# Editing an antibody Fv against CsiE

The starting design is an antibody Fv that sits against a largely helical surface of stationary phase inducible protein CsiE, from Enterobacteriaceae.

Target sequence, possibly one domain of the protein: MMSTLAPPSVLSAPQRRCQVLLTLFLPGQIATTQTFSSLNGVDDATVQEDIIGAGLEIQRYHRLTIATAQNGGYAIEGTPLNQRLCLLQWLRRGLRICPTFIAQHFTPTLKNCS

Starting design: VH: EVKLHQSGAELVNPGASVKISCKAPGYTFKGNEMEWVKQRPGHGLEWIGEIDLGDGSTNYNEKFKDKATFTADTSSNTAYMQLSSLTSDDSAVYYCAKGNLQYWGQGTTVTVSS VL: DIELTQSPSSMYASLGERVTITCKASQDGLSSFNWFQQKPGKSPKTLIYHASKLMDGVPSRFSGSGSGQDYSLIISSLEFEDMGIYYCLQITVPMVTFGGGTKLELK

In silico complex, binder last:
Amino acid sequence: MMSTLAPPSVLSAPQRRCQVLLTLFLPGQIATTQTFSSLNGVDDATVQEDIIGAGLEIQRYHRLTIATAQNGGYAIEGTPLNQRLCLLQWLRRGLRICPTFIAQHFTPTLKNCS
Amino acid sequence: EVKLHQSGAELVNPGASVKISCKAPGYTFKGNEMEWVKQRPGHGLEWIGEIDLGDGSTNYNEKFKDKATFTADTSSNTAYMQLSSLTSDDSAVYYCAKGNLQYWGQGTTVTVSS
Amino acid sequence: DIELTQSPSSMYASLGERVTITCKASQDGLSSFNWFQQKPGKSPKTLIYHASKLMDGVPSRFSGSGSGQDYSLIISSLEFEDMGIYYCLQITVPMVTFGGGTKLELK
Repeated sequence: MMSTLAPPSVLSAPQRRCQVLLTLFLPGQIATTQTFSSLNGVDDATVQEDIIGAGLEIQRYHRLTIATAQNGGYAIEGTPLNQRLCLLQWLRRGLRICPTFIAQHFTPTLKNCS
Repeated sequence: EVKLHQSGAELVNPGASVKISCKAPGYTFKGNEMEWVKQRPGHGLEWIGEIDLGDGSTNYNEKFKDKATFTADTSSNTAYMQLSSLTSDDSAVYYCAKGNLQYWGQGTTVTVSS
Repeated sequence: DIELTQSPSSMYASLGERVTITCKASQDGLSSFNWFQQKPGKSPKTLIYHASKLMDGVPSRFSGSGSGQDYSLIISSLEFEDMGIYYCLQITVPMVTFGGGTKLELK
């Protein structure tokens, strides 16, 4: 039996924003517009919309911002406590809507959110 | 004052189903997720799972996967939990919660008659 | 699942006494840790989140500490209104588990 059919190639806006936001928490990674367009399979305009949408949510609930770093990538700015609380909330969301992404990238990080 | 309002107590027959509601002040109050917890006298508390009020996605504790079903009505900011195939083990107080278990509803007592 | 073991399961204490309640996790690496109080017939009230942060409106006589597997809730000087049951909980995404509770009664 051949199970070669890939999963659906189109992510929803919530799924894209979840993957964008969680990627910004991955250590040792410079996350650029190209990083997100490759990750999510979307154009740069959609990446900008997703960054804005995710940024508005984390500002509202966690007092965090997504800023452009001097290396040309994006970074989350705000207190370490608020970043940990944000990560907890978005990891729980990611397990609901992006479980494969979470399994591939976040198992060690889940254990160190205390 | 309790900000999450749950439906009233239920007295139900074995084998039946019951549906409990939990209304939040707004669907984004302390984030999008609503969680459910079971408290039996003398048996402590057990996490049942969660639902996202915005997208309807769910995550269940495996222990309750065949017992509980979550739904949501975004327009009324209300989450629902249905418990099926009720037995005496299902008699408990059920709580909804938000904000990673920081804000709790008043509880709904379910009693399964003999 | 991560088991949380609270100690003691119940206790009596006098007004003004320093009270310590402990919670031990079966493994480290918890994503979050909270303490909450439940008075008879009432809904749970969160006291401490993120192991040591006080919820708004919670008296400063309450404090939380710990990391890894070992966590404590401390009431520096017991008041009459502190009677009730105290629970710990932890989140190790996706699962949430609870301690068995500590019933605190005044002498």

Every structure and binding effect described here is predicted by computation, not measured. Numbering runs sequentially along each chain; binder residues are marked VH or VL, and unmarked residues are the target's.

VH Glu35, VH Glu50 and VH Asp52 form salt bridges around Arg92 and Arg96. VH Thr28 hydrogen-bonds to Arg60 and Tyr61, and VH Glu33 to Gln89, while VL rests against Leu81, Leu88, Leu95 and Leu110. This is the first working design, and edits carry forward only when they yield a higher-ranking one.

## VH glycine 31 to tyrosine, VH glutamate 33 to leucine

How does a more hydrophobic loop fare?

Prediction: It scores far below the working design. VH Gly31 originally grazes Tyr61 and Gln89, and VH Glu33 bonds to Gln89. The variant cannot be placed reliably, perhaps through crowding or loss of that bond.

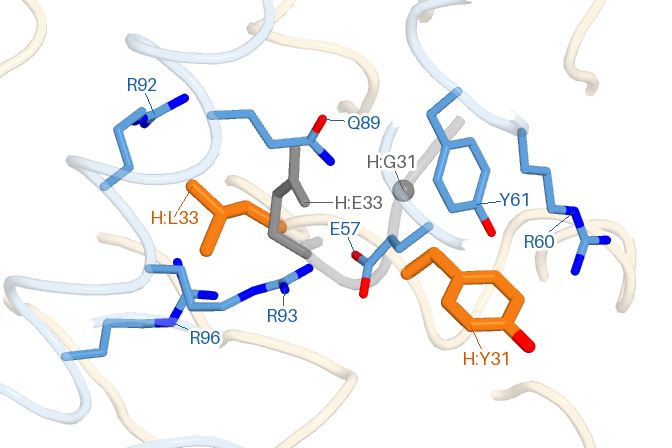
VH glycine 31 to tyrosine and glutamate 33 to leucine on the earlier pose near Tyr61 and Gln89, with old side chains gray, new ones orange and target residues blue. Here and below, any dashes link polar atoms that lie close in one sampled model; some don't hold up in repeat predictions, and the text doesn't count them.

## VH glutamate 50 to tryptophan, VH aspartate 52 to glutamine

What happens when two acids become neutral?

Prediction: The design ranks far lower. The acids pair with Arg96, and VH Glu50 also with Arg92. Neither replacement can form a salt bridge, which may be why no dependable pose emerges.

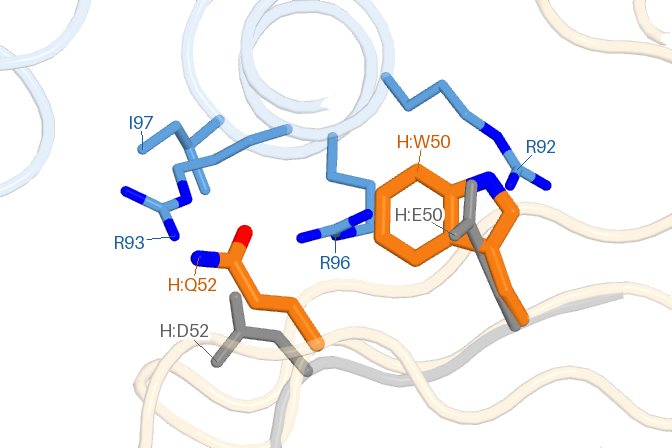
VH glutamate 50 to tryptophan and aspartate 52 to glutamine on the earlier pose, near Arg92 and Arg96.

## VH asparagine 32 to proline

What does proline do here?

Prediction: The ranking hardly moves. Light contact with Tyr61, Gln89 and Arg93 becomes packing against Tyr61, but VH Thr28 loses hydrogen bonds to Arg60 and Tyr61, possibly cancelling the gain.

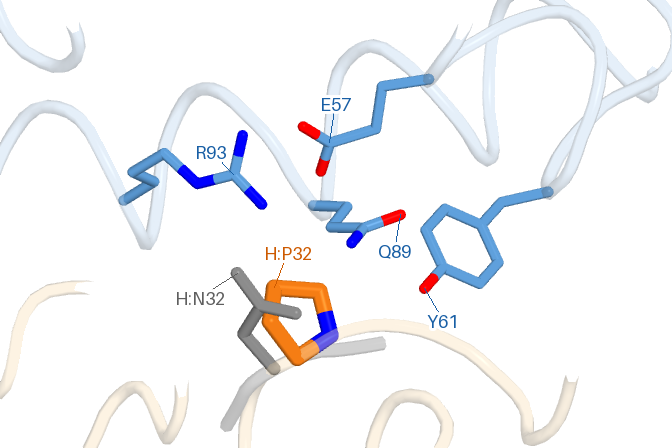
VH asparagine 32 to proline, with Tyr61, Gln89 and Arg93.

## VH aspartate 52 to valine, VH serine 57 to alanine

How do small nonpolar side chains compare?

Prediction: They score far below the working design. The salt bridge, hydrogen bond and packing these positions offer Arg96 disappear, and the Fv sits differently. This suggests that the polar pair helps anchor it.

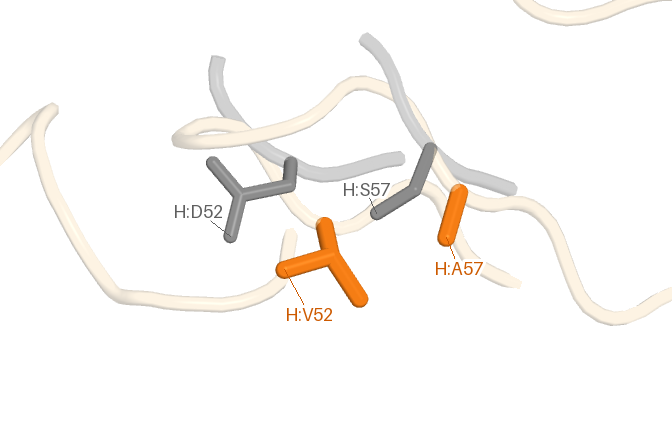
VH aspartate 52 to valine and serine 57 to alanine, with the old binder laid onto the new pose.

## VH lysine 30 to tyrosine, VL histidine 50 to valine

What comes of editing both chains?

Prediction: The result is roughly a tie. VH Tyr30 gains a backbone hydrogen bond to Gln89, while VH Thr28 loses its bonds. VL Val50 only brushes Leu81 and Arg84, where histidine packs, though VL Tyr49 now meets Leu81.

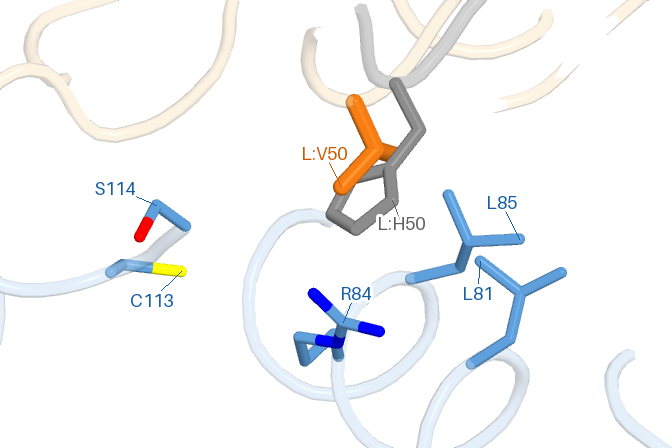
VL histidine 50 to valine, with Leu81, Arg84 and Leu85.

## VH threonine 28 to aspartate, VH lysine 30 to threonine

Where does a more negative loop rank?

Prediction: It ranks higher and becomes the working design. VH Asp28 gives up the bonds to Arg60 and Tyr61, but VH Thr30 gains a backbone hydrogen bond to Gln89, against which VH Glu33 now packs. The charge shift may suit this arginine-rich surface, though neither edit is tested alone.

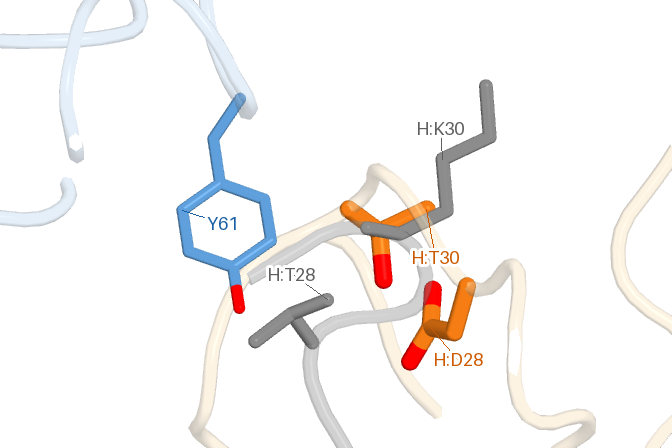
VH threonine 28 to aspartate and lysine 30 to threonine near Tyr61, with the old binder on the new pose.

## VH phenylalanine 29 to tyrosine, VL tyrosine 49 to leucine

What follows from changing two aromatics?

Prediction: This design scores below the working one. VH position 29 stays marginal, whereas the framework residue VL Tyr49 lies against Leu85 and leucine finds no lasting contact. VL Ile91 also loses its packing with Arg92.

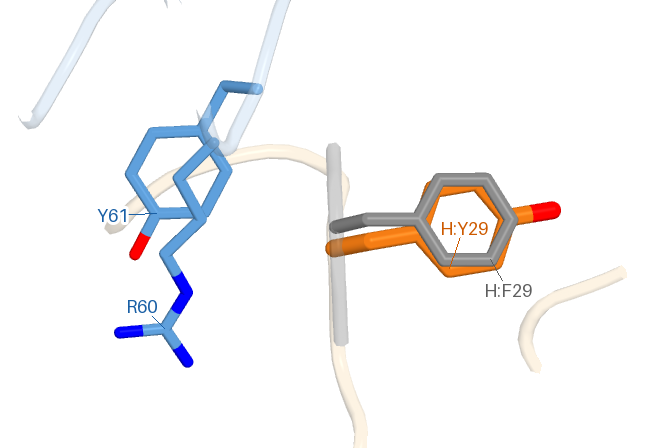
VH phenylalanine 29 to tyrosine, with Arg60 and Tyr61.

## VH serine 57 to arginine, VL glycine 29 to proline

How do a positive charge and a stiffer loop fare?

Prediction: Together they rank far lower, with no trustworthy pose. Arginine may repel Arg96, the serine's hydrogen-bond partner, or proline may distort the VL loop that skims Leu110 and Asn112.

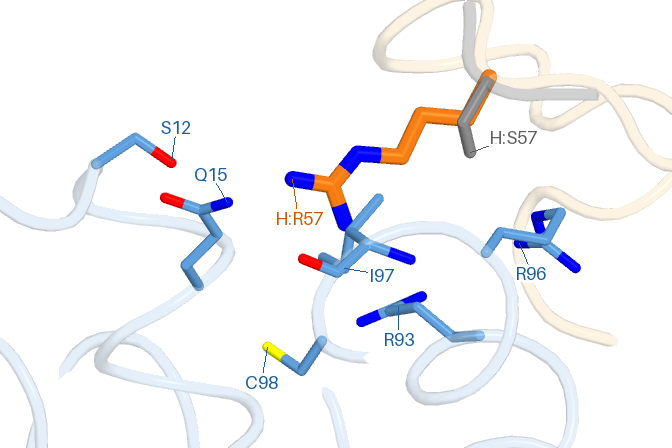
VH serine 57 to arginine on the earlier pose, near Arg93, Arg96 and Ile97.

## VH phenylalanine 29 to isoleucine, VH glutamate 50 to histidine

Where does this pair land?

Prediction: It scores far below the working design. Histidine lies against Arg92 without glutamate's salt bridges to Arg92 and Arg96. The Fv shifts, bringing VH Ile29 onto Arg63 and VH Asp52 near the like-charged Glu57. VH Asp55 picks up Arg96, but VH Glu33 and VH Asp52 release it, so a disrupted charge network is the likely cost.

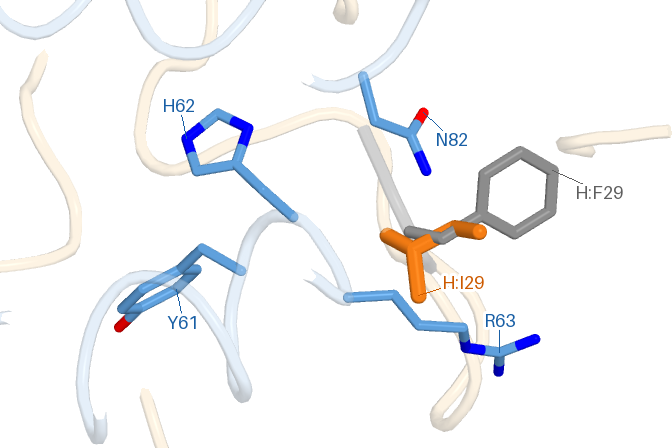
VH phenylalanine 29 to isoleucine near Tyr61 and Arg63, with the old binder on the new pose.

## VL tyrosine 49 to methionine

What if a flexible chain replaces the ring?

Prediction: The design ranks far lower. Like leucine, methionine loses Leu85, suggesting that the ring fits best. VL His50 takes over that contact, however, so the size of the drop is unexplained.

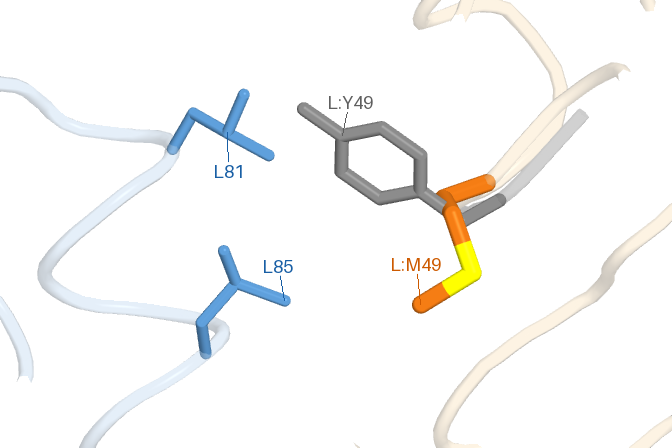
VL tyrosine 49 to methionine, with Leu81 and Leu85.

## VH threonine 30 to serine, VH glycine 31 to leucine

What does moving bulk along the loop do?

Prediction: The variant scores far below the working design. Leucine settles against Tyr61, but VH position 30 and VH Glu33 both lose their hydrogen bonds to Gln89. The new packing apparently cannot compensate.

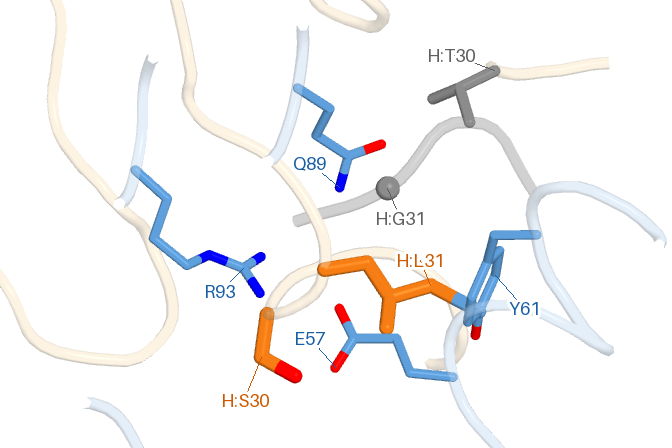
VH threonine 30 to serine and glycine 31 to leucine, with Tyr61 and Gln89.

## VH glycine 31 to proline, VL valine 93 to isoleucine

How does a little more bulk on each chain compare?

Prediction: It scores above the working design, and both edits are kept. Proline presses against Tyr61 and Gln89, which glycine only grazes, although VH Thr30 loses its Gln89 bond. Isoleucine retains Arg92 and Leu110 and trades Leu95 for Leu88 and Leu91. Either edit or both may fill space better.

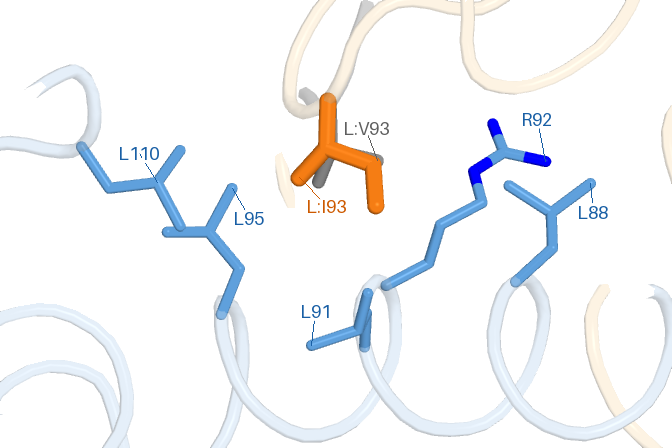
VL valine 93 to isoleucine, with Leu88, Leu91, Arg92 and Leu110.

## VH aspartate 52 to phenylalanine

What happens with an aromatic in the acid's place?

Prediction: The design ranks far lower and has no reliable pose. Aspartate bridges to Arg93 and Arg96 in the working design. This lone edit, consistent with the glutamine and valine designs, suggests that the charge matters.

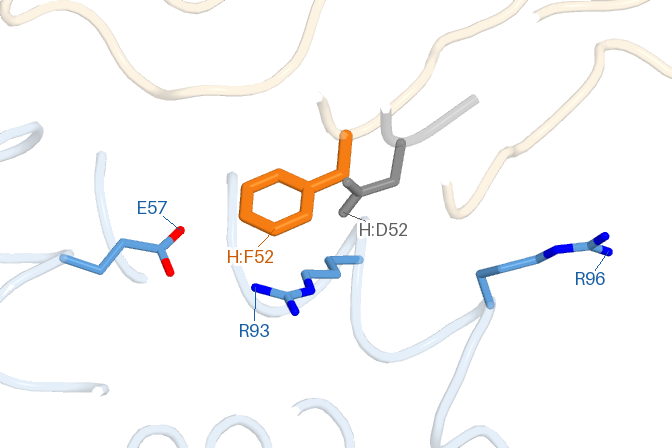
VH aspartate 52 to phenylalanine, with Glu57, Arg93 and Arg96.

## VH glutamate 33 to glutamine, VL serine 31 to glutamine

How do two glutamines fare?

Prediction: They score about level with the working design. VH Gln33 keeps the Gln89 hydrogen bond but drops salt bridges to Arg93 and Arg96, so charge seems dispensable here. VL position 31 remains peripheral.

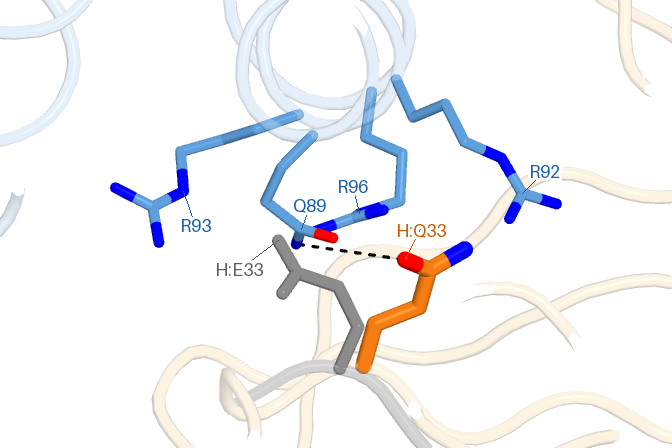
VH glutamate 33 to glutamine, with Gln89, Arg93 and Arg96.

## VL glycine 29 to methionine

What does a long side chain do here?

Prediction: The design ranks higher and becomes the working one. Glycine has no stable contact, and methionine merely brushes Arg84, Asn112 and Cys113. The benefit may be indirect, since VL Leu30 now packs against Arg84 and Leu87. Meanwhile VH Asn100 leaves Leu88 and Arg92 for Gln89, and VH Asp52 releases Arg93.

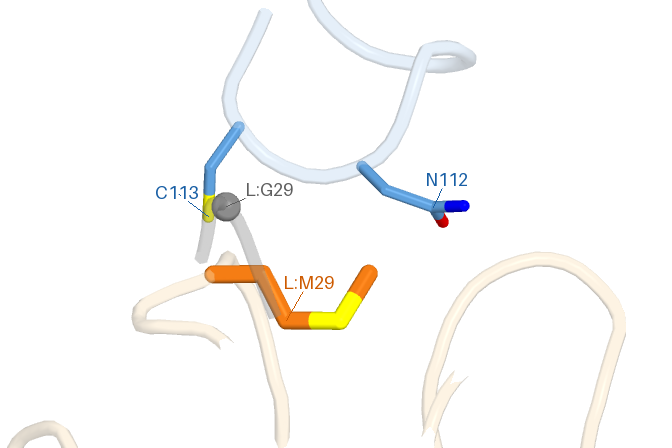
VL glycine 29 to methionine, with Asn112 and Cys113.

## VH serine 57 to aspartate, VL isoleucine 91 to tyrosine

What comes of adding an acid and a ring beside the arginines?

Prediction: The pair scores far below the working design, and its placement is uncertain. Serine bonds to Arg96 and isoleucine rests on Arg92. Tyrosine may be too large, or aspartate may repel neighbouring binder acids.

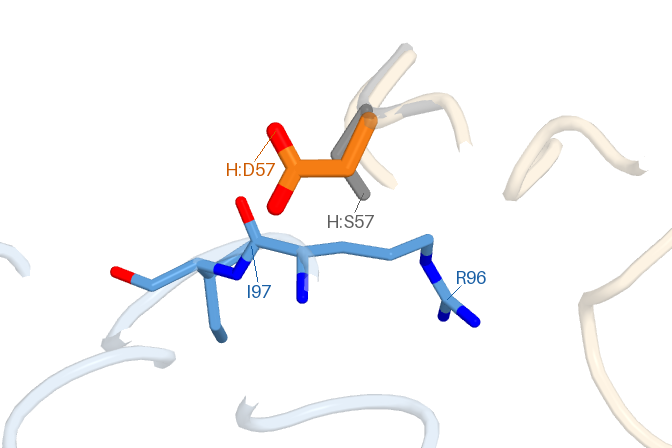
VH serine 57 to aspartate on the earlier pose, near Arg96 and Ile97.

## VL proline 94 to leucine

How does leucine compare with proline?

Prediction: The two rank about equally. Leucine reaches Cys113, but backbone hydrogen bonds to Arg92 vanish here and at VL Met95, perhaps an even trade.

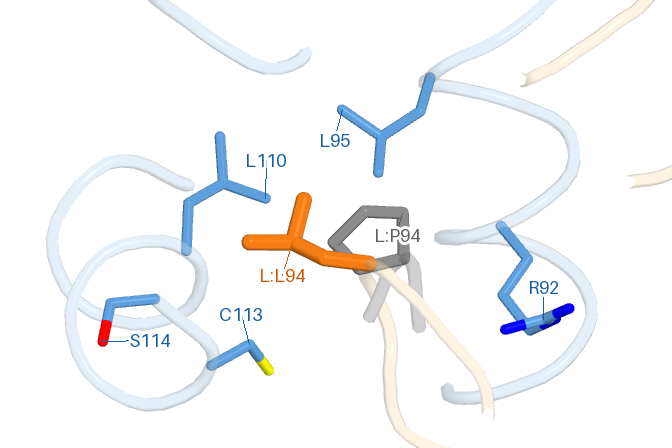
VL proline 94 to leucine, with Arg92, Leu95 and Cys113.

## VH phenylalanine 29 to isoleucine

What does this edit do alone?

Prediction: The ranking is essentially unchanged. Both side chains only skim Arg60 and Tyr61. This points to VH His50 as the problem in the earlier pairing, although the working design has since changed.

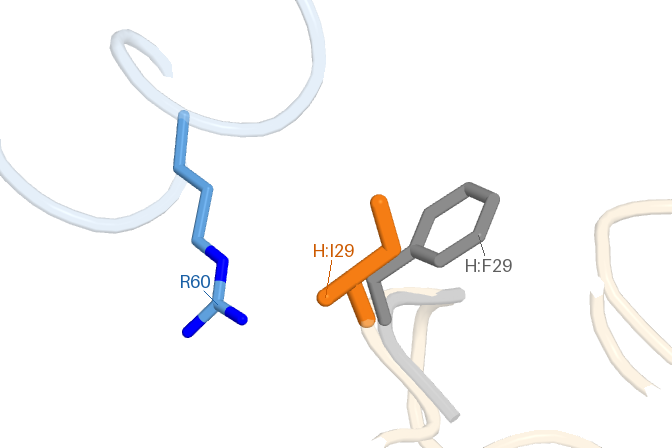
VH phenylalanine 29 to isoleucine, with Arg60.

## The resulting design and what CsiE wants

The best design ranks far higher than the start and has a confidently predicted interface. It carries VH threonine 28 to aspartate, lysine 30 to threonine and glycine 31 to proline, with VL glycine 29 to methionine and valine 93 to isoleucine.

Final design: VH: EVKLHQSGAELVNPGASVKISCKAPGYDFTPNEMEWVKQRPGHGLEWIGEIDLGDGSTNYNEKFKDKATFTADTSSNTAYMQLSSLTSDDSAVYYCAKGNLQYWGQGTTVTVSS VL: DIELTQSPSSMYASLGERVTITCKASQDMLSSFNWFQQKPGKSPKTLIYHASKLMDGVPSRFSGSGSGQDYSLIISSLEFEDMGIYYCLQITIPMVTFGGGTKLELK

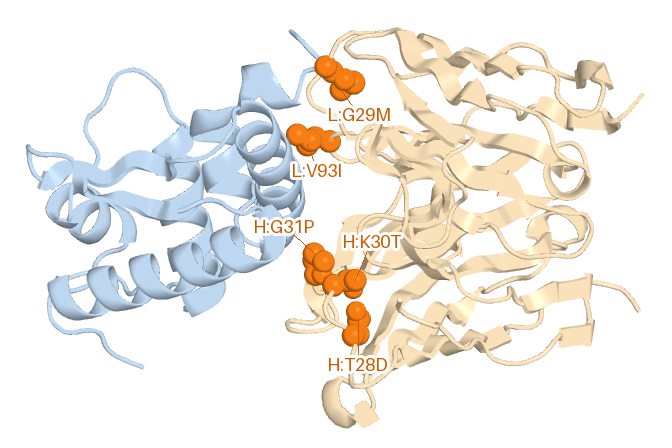
The final complex, with the target pale blue, the binder pale orange and side chains changed from the start as orange spheres.

The predictions favor acids at VH positions 35, 50 and 52 around Arg92 and Arg96, although position 35 is untested. VH Ser57 supplies a small polar partner for Arg96, and VH position 33 appears to need a hydrogen bond to Gln89 more than a charge.

Around this core, they favor close nonpolar packing: VH Pro31 on Tyr61, and VL Leu30 and VL Ile93 on the target's leucines, with methionine at VL position 29. VL Ile91 and the neighbouring backbone help hold Arg92.

They disfavor removing the acids at VH positions 50 and 52 or exchanging VL Tyr49 for a nonaromatic chain. Designs with large side chains at VH position 31 or either charge at VH position 57 also rank far lower, though each includes a second edit that may share the blame.